# Reading a nanobody interface with RNA-binding protein 26

The target, from isoform 6 of RNA-binding protein 26: MVSKMIIENFEALKSWLSKTLEPICDADPSALAKYVLALVKKDKSEKELKALCIDQLDVFLQKETQIFVEKLFDAVNTKSYLPPPEQPSSGSLKVEFFPHQEKDIKKEEVTICVNTLQVI

The starting nanobody binder, numbered sequentially along its chain: QVQLQESGGGLVQAGGSLRLSCAASGSTGEPISAGWYRQAPGKEREQVAGIAEDGMALYADSVKGRFTISRDNDTVYLQMNSLKPEDTAVYYCAARFEDGYDPPGSFKYWGQGTQVTVSS

This is the structural model for those sequences.
Amino acid sequence: MVSKMIIENFEALKSWLSKTLEPICDADPSALAKYVLALVKKDKSEKELKALCIDQLDVFLQKETQIFVEKLFDAVNTKSYLPPPEQPSSGSLKVEFFPHQEKDIKKEEVTICVNTLQVI
Amino acid sequence: QVQLQESGGGLVQAGGSLRLSCAASGSTGEPISAGWYRQAPGKEREQVAGIAEDGMALYADSVKGRFTISRDNDTVYLQMNSLKPEDTAVYYCAARFEDGYDPPGSFKYWGQGTQVTVSS
């Protein structure tokens, strides 16, 4: 009946929030990220937290509010706010790819790194 | 119908102070959240400060430490200290009201604007 969000790494989420908020908020994105983190930590269902975030962030994000909140809850639910695992230098773990699978080419693009700040 | 009226703008020397007020009148009378915005000639309107329903206030980096948003009943204030020529703009207040006059994610009520001019 009541579903709760699970946040595995609050520091990773805070970093994701700061980066995601920067282009859509003229206010201090770091302070706003801390505020959002405090909101989602409340003991409420996911539905209630989403409504709370929309209501409380509207003053700061305006027309971007609903889009941002949807991104936030999607990132938490898919864990896309987490940084990718650190890759060995040569891709020794290729990645490594299961040799019989070859091509673990799926990592060819932005396997590195981004600092998770590039979540779309 | 709700109407917002800014006052307190004017001409001031650099380093000086002004206090802007935003009074709401109409059927409800009390905003649940509010913000101050400014638009300089040839620039896009930007948020300089906002205050959420629970009293959380945020500021643009350009005004942090110099401007303070506050509210008292149905009036929202912006105290502006240590003013600089680049603060010259038309300042607008905007607010959201609980009674369903505003749709979520948008301010529908904006003031007419008050000119602030900071001479060097």
């Amino acid at each position: 009946m009541v579903s709760k969000m699970i946040i595995e790494n609050f520091e990773a989420l805070k970093s994701w929030l700061s980066k995601t908020l920067e282009p859509i908020c003229d206010a201090d994105p770091s302070a706003l990220a801390k505020y959002v983190l405090a909101l989602v930590k409340k003991d409420k269902s996911e539905k209630e937290l989403k409504a709370l975030c929309i209501d409380q962030l509207d003053v700061f994000l305006q027309k971007e509010t609903q889009i941002f909140v949807e991104k936030l809850f999607d990132a938490v639910n898919t864990k896309s706010y987490l940084p990718p695992p650190e890759q060995p230098s040569s891709g020794s773990l290729k990645v490594e790819f299961f040799p019989h699978q070859e091509k673990d080419i799926k990592k060819e693009e932005v396997t590195i790194c981004v600092n998770t700040l590039q979540v779309i | 119908q709700v109407q917002l009226q800014e006052s307190g703008g004017g001409l001031v020397q650099a380093g000086g102070s002004l206090r802007l007020s935003c009074a709401a009148s109409g059927s409800t009378g009390e905003p649940i959240s509010a913000g101050w915005y400014r638009q300089a000639p040839g620039k896009e309107r930007e948020q300089v400060a906002g205050i959420a329903e629970d009293g959380m206030a945020l500021y643009a980096d350009s005004v942090k430490g110099r401007f303070t948003i506050s509210r008292d009943n149905d009036t929202v204030y912006l105290q502006m200290n240590s003013l600089k020529p680049e603060d010259t703009a038309v300042y607008y207040c905007a607010a959201r009201f609980e009674d369903g006059y505003d749709p979520p994610g948008s301010f529908k009520y904006w003031g007419q604007g008050t000119q602030v001019t900071v001479s060097s």

Every structure and outcome here is a computer prediction, and nothing has been measured in a lab.

## The CDR loops and the target's helices

Problem: What does L58T+S106Y do to the starting design, our first reference? The binder's Leu58, in CDR2, rests against the target's Ala27, Ala31, Leu32 and Phe60, while Ser106, in CDR3, hydrogen-bonds through its backbone to the target's Asp58.

Solution: The variant ranks lower, and its placement is uncertain. Threonine may cover that hydrophobic patch poorly, but either mutation could be responsible.

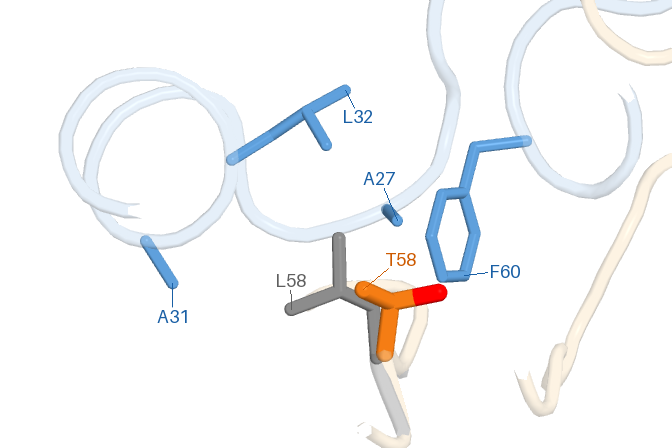
L58T is overlaid on the earlier pose near the target's Ala27, Ala31, Leu32 and Phe60, with the old side chain gray, the new one orange and target residues blue. Throughout, dashed lines are the polar contacts of just the one model drawn; the text counts only contacts that most of the models share.

Problem: How about S33P+D54H+P104A? Ser33, in CDR1, touches the target's Val59. Asp54, in CDR2, lies against and hydrogen-bonds to the target's Tyr35, and Pro104, in CDR3, grazes its Asp58.

Solution: Predicted binding is weaker, and no reliable pose emerges to explain why. Adding one proline and removing another might disturb the loops.

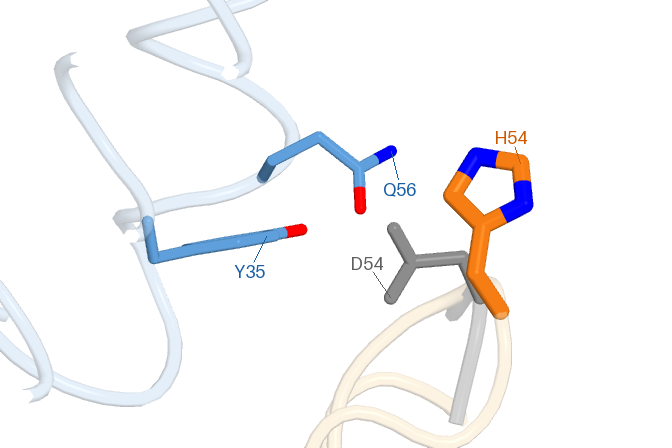
D54H is overlaid on the earlier pose beside the target's Tyr35 and Gln56.

Problem: What happens with E53P+D54S? In CDR2, Glu53 sits near the target's similarly negative Asp55, and Asp54 hydrogen-bonds to its Tyr35.

Solution: This is a large predicted gain, and the variant becomes the reference. Pro53 rests on the target's Gln56, while Ser54 hydrogen-bonds to Tyr35 and, through both side chain and backbone, to Gln56. The pair probably relieves charge repulsion and improves the fit, though this trial cannot divide the credit.

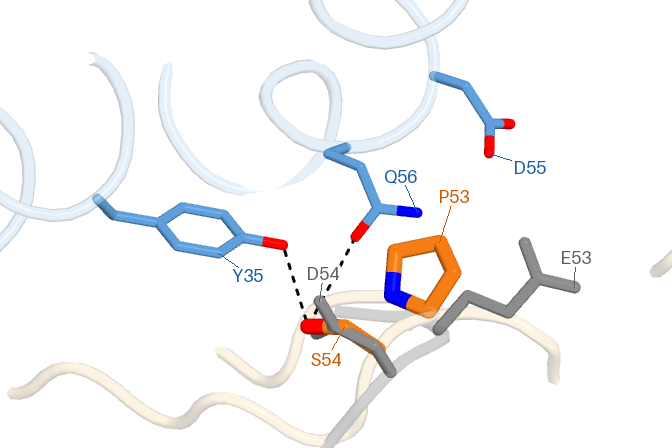
E53P and D54S are shown with the target's Tyr35, Asp55 and Gln56.

Problem: What follows from P53N+L58G? Pro53 leans on the target's Gln56, and Leu58 now covers its Ala27, Leu32 and Phe60.

Solution: The design ranks lower and binds in a different modelled pose. Asn53 makes a backbone hydrogen bond to the target's Gln56, but Gly58 only brushes Phe60. Losing the leucine side chain may remove an anchor, although the proline is gone too.

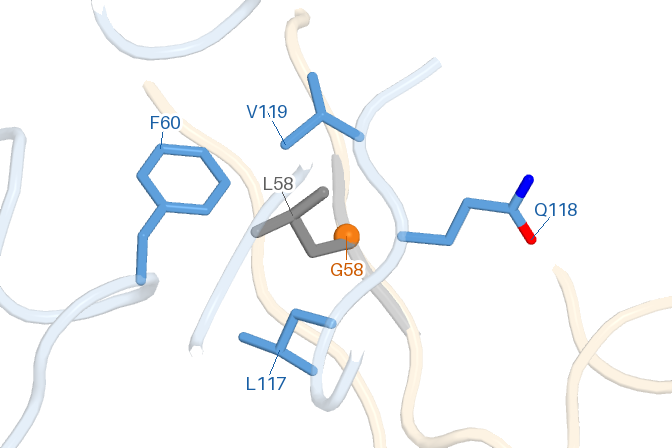
L58G is shown with the old binder overlaid on the new pose, near the target's Phe60, Leu117, Gln118 and Val119.

Problem: Where does S33Y+P104Q+G105Q lead? Ser33 touches the target's Val59, and Pro104 meets its Ile54 and Gln66. The backbone of Gly105, in CDR3, hydrogen-bonds to the target's Asp58 and Lys63.

Solution: Predicted binding is much weaker, with no dependable pose. Tyrosine could crowd the interface, or the glutamines could reshape CDR3; the causes cannot be separated.

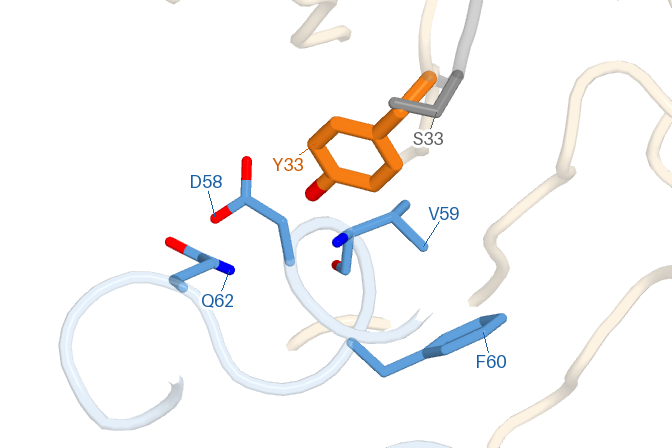
S33Y is overlaid on the earlier pose near the target's Asp58, Val59, Phe60 and Gln62.

## CDR2 and its surroundings

Problem: How does L58F fare? Leu58 sits against the target's Ala27, Leu32 and Phe60.

Solution: The result is a large predicted loss, and the binder's position becomes uncertain. Phenylalanine is also hydrophobic, so this patch seems to need leucine's size and branched shape as well.

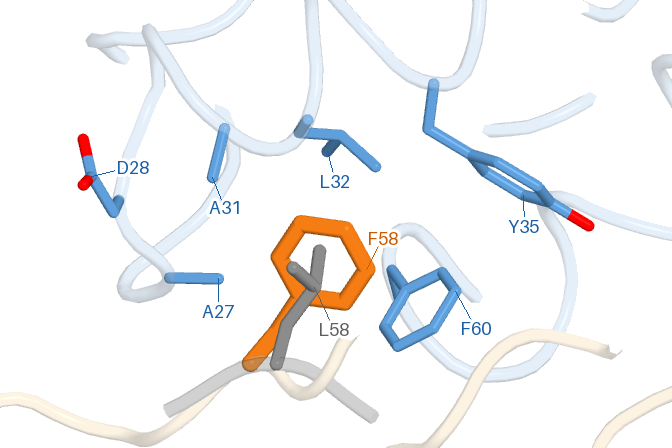
L58F is shown with the target's Ala27, Asp28, Ala31, Leu32, Tyr35 and Phe60.

Problem: What is the effect of S54A? Ser54 hydrogen-bonds to the target's Tyr35 and Gln56.

Solution: It ranks lower. Ala54 keeps the backbone bond to the target's Gln56 but cannot make the side-chain bonds. The two residues differ only by a hydroxyl, which suggests that this group contributes.

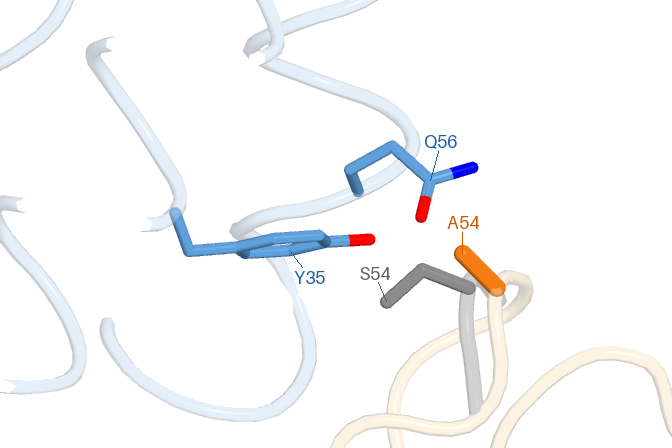
S54A is shown beside the target's Tyr35 and Gln56, with the old binder overlaid on the new pose.

Problem: And S54W? It replaces the same serine, with its bonds to the target's Tyr35 and Gln56.

Solution: Predicted binding is far weaker, and the complex has no convincing arrangement. Tryptophan lacks the hydroxyl and is probably too bulky for this spot.

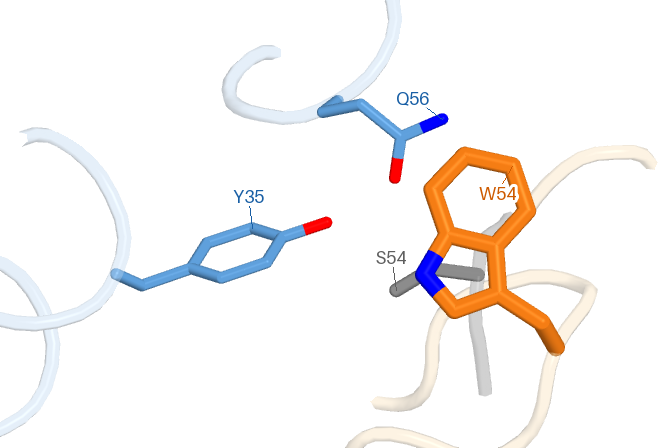
S54W is overlaid on the earlier pose beside the target's Tyr35 and Gln56.

Problem: What does S54A+Y59A do? Ser54 bonds to the target's Tyr35 and Gln56, while Tyr59, in CDR2, makes a backbone-to-backbone hydrogen bond with its Asp28.

Solution: This is a predicted loss. Ala54 retains only its backbone bond to the target's Gln56, and Ala59 just skims Ala27 and Asp28. Since S54A also ranks lower alone, the cost of Y59A is unclear.

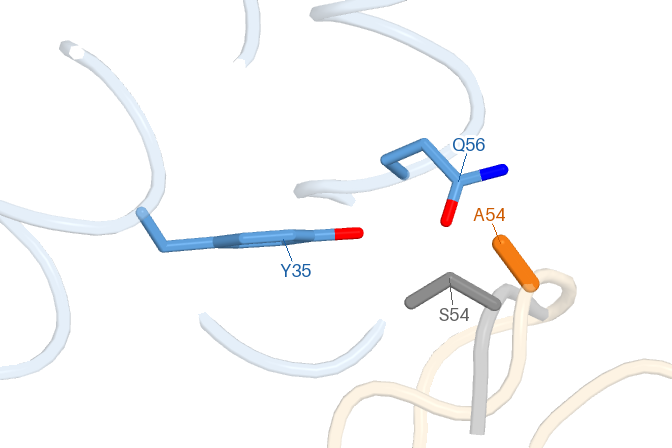
S54A is shown with the target's Tyr35 and Gln56.

Problem: How does A34G compare? Ala34, in CDR1, has only slight contact with the target's Val59.

Solution: The variant ranks far lower and cannot be placed reliably. So faint a contact does not explain this; glycine may loosen the binder's own structure.

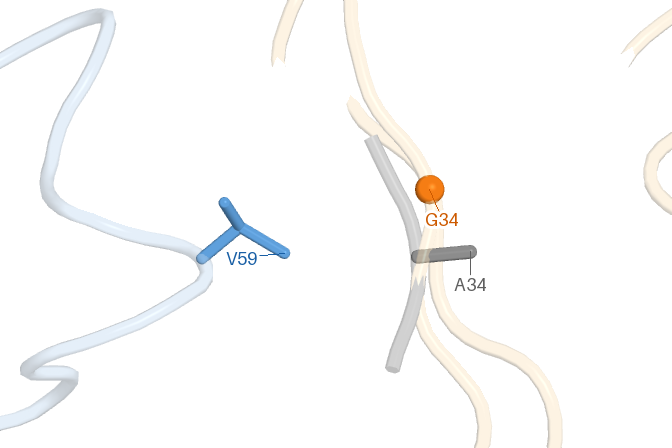
A34G is shown near the target's Val59.

Problem: What comes of P53T? Pro53 rests on the target's Gln56.

Solution: A large predicted loss follows, with no trustworthy pose. Threonine adds no charge, so avoiding repulsion appears insufficient here. Proline's ring may hold CDR2 in a useful shape.

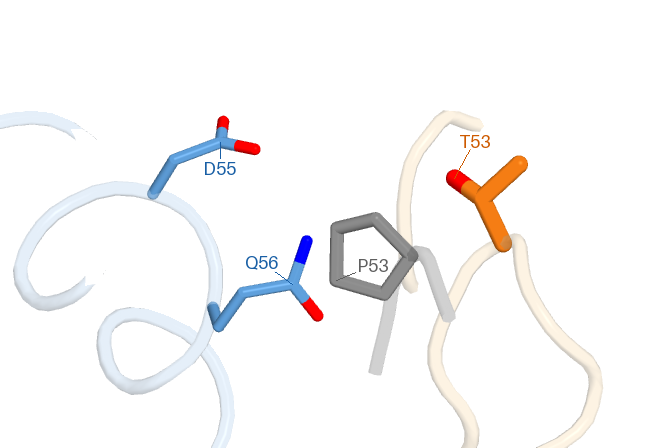
P53T is overlaid on the earlier pose beside the target's Asp55 and Gln56.

Problem: What about L58Q? Leu58 covers the target's Ala27, Leu32 and Phe60.

Solution: Predicted binding is much weaker, and the pose is unresolved. Glutamine is similar in size, but its polar amide probably suits this oily patch poorly. Together with L58F, this suggests that both shape and hydrophobicity count.

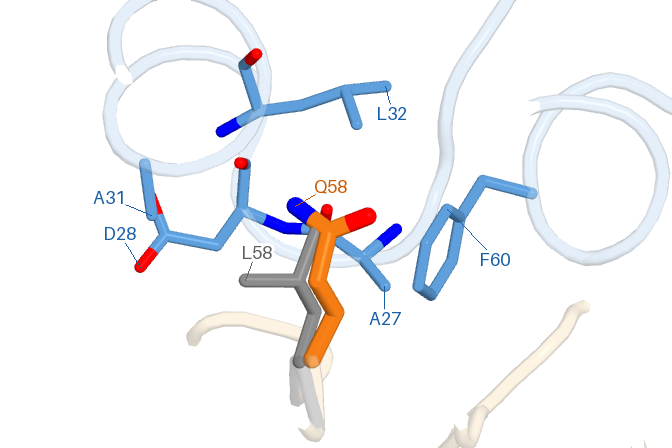
L58Q is overlaid on the earlier pose near the target's Ala27, Asp28, Ala31, Leu32 and Phe60.

Problem: What does M56F change? Met56, in CDR2, lies against the target's Tyr35.

Solution: It ranks higher and becomes the reference. Phe56 reaches both Tyr35 and Phe60 on the target, and its flat ring likely fits these aromatic neighbors better than flexible methionine. The predicted gain comes despite lost contacts: the backbone bonds from the binder's Gln47 and Gly105 to the target's Asp26 and Asp58, respectively, and Pro104's contact with the target's Ile54.

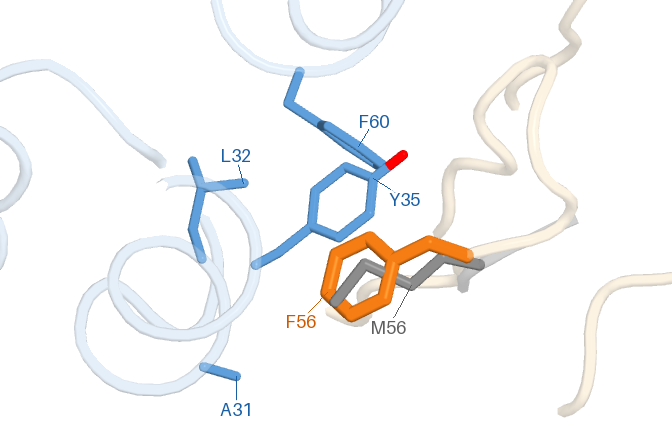
M56F is shown with the target's Ala31, Leu32, Tyr35 and Phe60.

Problem: How does A52S+F56S turn out? In CDR2, Ala52 touches the target's Phe60, and Phe56 meets both that residue and Tyr35.

Solution: The design ranks much lower, without a credible pose. Two small polar side chains probably cover the target's aromatic rings poorly, though neither mutation is tested alone.

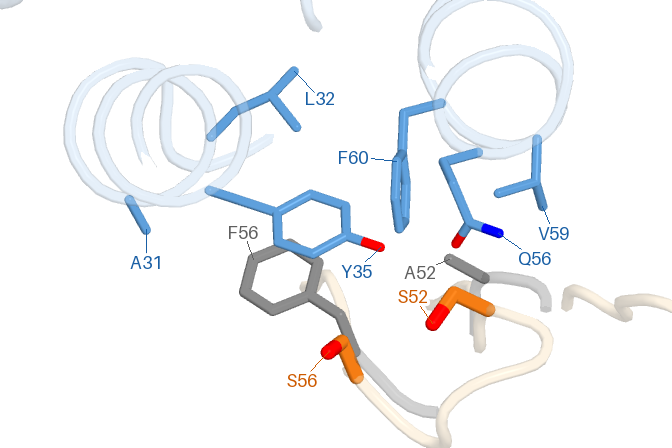
A52S and F56S are overlaid on the earlier pose near the target's Ala31, Leu32, Tyr35, Gln56, Val59 and Phe60.

Problem: What results from S33L+G50N+Y59Q? Ser33 touches the target's Val59. In CDR2, Gly50 grazes the target's Val59 and Phe60, and Tyr59 now only brushes its Ala27 and Asp28.

Solution: This is a large predicted loss, and the pose shifts. Leu33 and Asn50 both press on the target's Val59 and Phe60, with Leu33 also reaching Gln56, while Gln59 finds no lasting partner.

The binder's Pro53 moves from the target's Gln56 to Tyr35, and Phe56 picks up its Ala27. Hydrogen bonds from the binder's Tyr37 and Ser54 to the target's Gln62 and Tyr35, respectively, disappear. The added bulk may push the binder out of its seat, so new contacts need not mean a better fit.

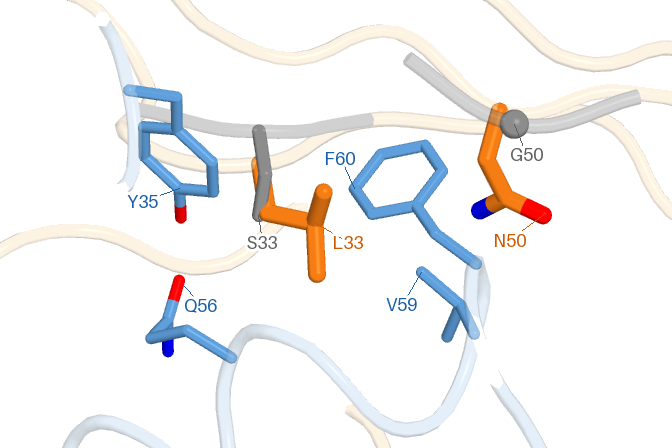
S33L and G50N are shown near the target's Tyr35, Gln56, Val59 and Phe60, with the old binder overlaid on the new pose.

## Around the target's Asp55 and Asp58

Problem: What does A34L+I51M+R96Y bring? Ala34 and the CDR2 residue Ile51 lightly touch the target's Val59, with Ile51 also skimming Phe60. Arg96, in CDR3, forms a salt bridge with the target's Asp58.

Solution: Predicted binding is far weaker, and no firm pose is found. Tyrosine cannot supply arginine's positive charge, but the other mutations could also disturb the binder's internal packing.

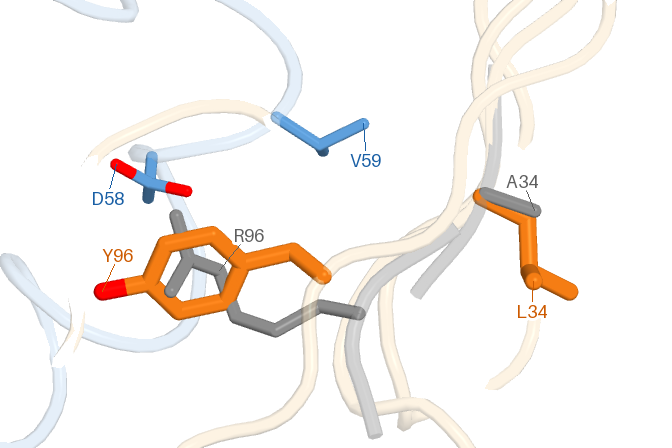
R96Y and A34L are overlaid on the earlier pose near the target's Asp58 and Val59.

Problem: What happens when P53E restores the starting residue? Pro53 sits against the target's Gln56.

Solution: The variant ranks far lower. Glu53 hydrogen-bonds to the target's Gln56 but lies near its negative Asp55, and Ser54 loses a bond to Gln56. It is not enough that the binder's Gly105 regains its bond to the target's Asp58 and Phe107 gains contact with the target's Val59 and Gln62. Repulsion may add to the cost, but the result for neutral threonine suggests that proline itself matters.

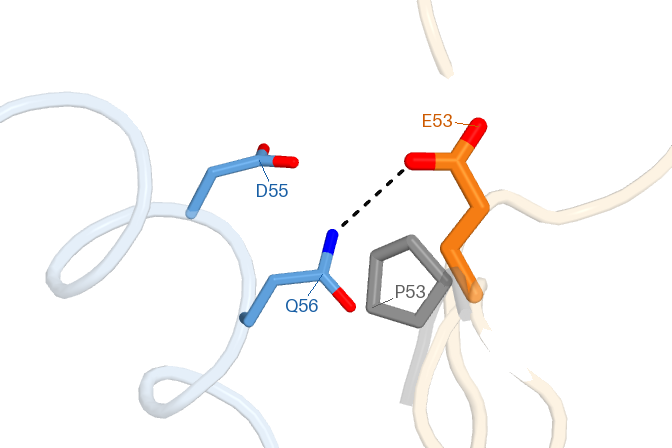
P53E is shown with the target's Asp55 and Gln56.

Problem: How does A57T+E98R+K108R compare? Ala57, in CDR2, and Glu98, in CDR3, have no consistent contact with the target. Lys108, also in CDR3, grazes its Gln62.

Solution: Predicted binding is stronger, and this becomes the reference. Arg108 forms a salt bridge with the target's Asp58, and the binder's Gln47 recovers its backbone bond to the target's Asp26. Thr57 and Arg98 still have no regular partner. The bridge is a plausible cause, and extra positive charge may suit this acidic surface, but no mutation is isolated.

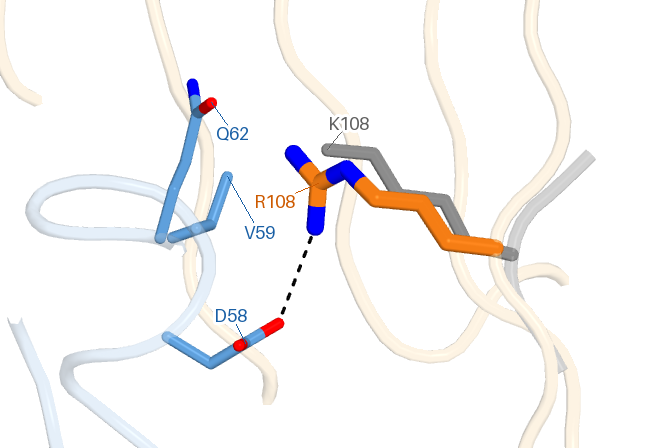
K108R is shown with the target's Asp58, Val59 and Gln62.

Problem: What is the effect of S54A+F56L+R96L? Ser54 bonds to the target's Tyr35 and Gln56, and Phe56 meets its Tyr35 and Phe60. Arg96 forms salt bridges with the target's Asp55 and Asp58 and hydrogen-bonds to the Asp55 backbone.

Solution: The outcome is a predicted loss. Ala54 keeps only its backbone bond, Leu56 still touches both aromatic rings, and Leu96 falls out of regular contact. The binder's Gln47 gains contact with the target's Phe60, but Pro53 loses the target's Asp55, and Leu58 loses its Asp28 and Ala31. The missing hydroxyl and salt bridges are likely contributors, although only S54A has been tested alone.

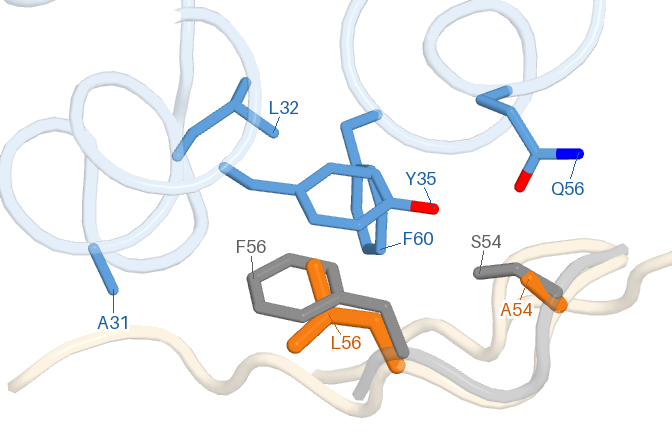
F56L and S54A are shown with the target's Ala31, Leu32, Tyr35, Gln56 and Phe60.

## The whole interface

The best design carries E53P+D54S+M56F+A57T+E98R+K108R. It ranks far higher than the start, and its interface is predicted with confidence.

Its sequence: QVQLQESGGGLVQAGGSLRLSCAASGSTGEPISAGWYRQAPGKEREQVAGIAPSGFTLYADSVKGRFTISRDNDTVYLQMNSLKPEDTAVYYCAARFRDGYDPPGSFRYWGQGTQVTVSS

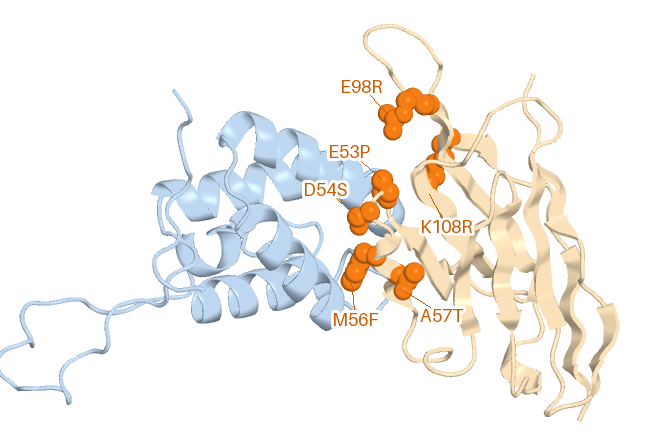
The whole complex shows the target in pale blue and the binder in pale orange, with side chains that differ from the start as orange spheres.

The predictions favor a closely fitted CDR2. The binder's Leu58 covers the target's hydrophobic patch of Ala27, Ala31, Leu32 and Phe60, and an aromatic Phe56 meets the target's Tyr35 and Phe60. Beside them, the binder does best with rigid Pro53 against the target's Asp55 and Gln56, and with the small hydroxyl of Ser54 bonding to its Tyr35 and Gln56.

Positive side chains appear to suit the acidic residues around this core. The binder's Arg96 pairs with the target's Asp55 and Asp58, Arg108 with Asp58, and framework Lys64 with Asp28. The framework's Tyr37 and Gln47, never varied, hydrogen-bond to the target's Gln62 and Val59 backbone, respectively.

On the binder, the predictions argue against replacing Pro53 or Leu58, removing the hydroxyl or adding bulk at 54, and putting glycine at 34. With less certainty, since these mutations come in groups, they also disfavor bulk at 33 and 50, serines at 52 and 56, and losing the positive charge at 96.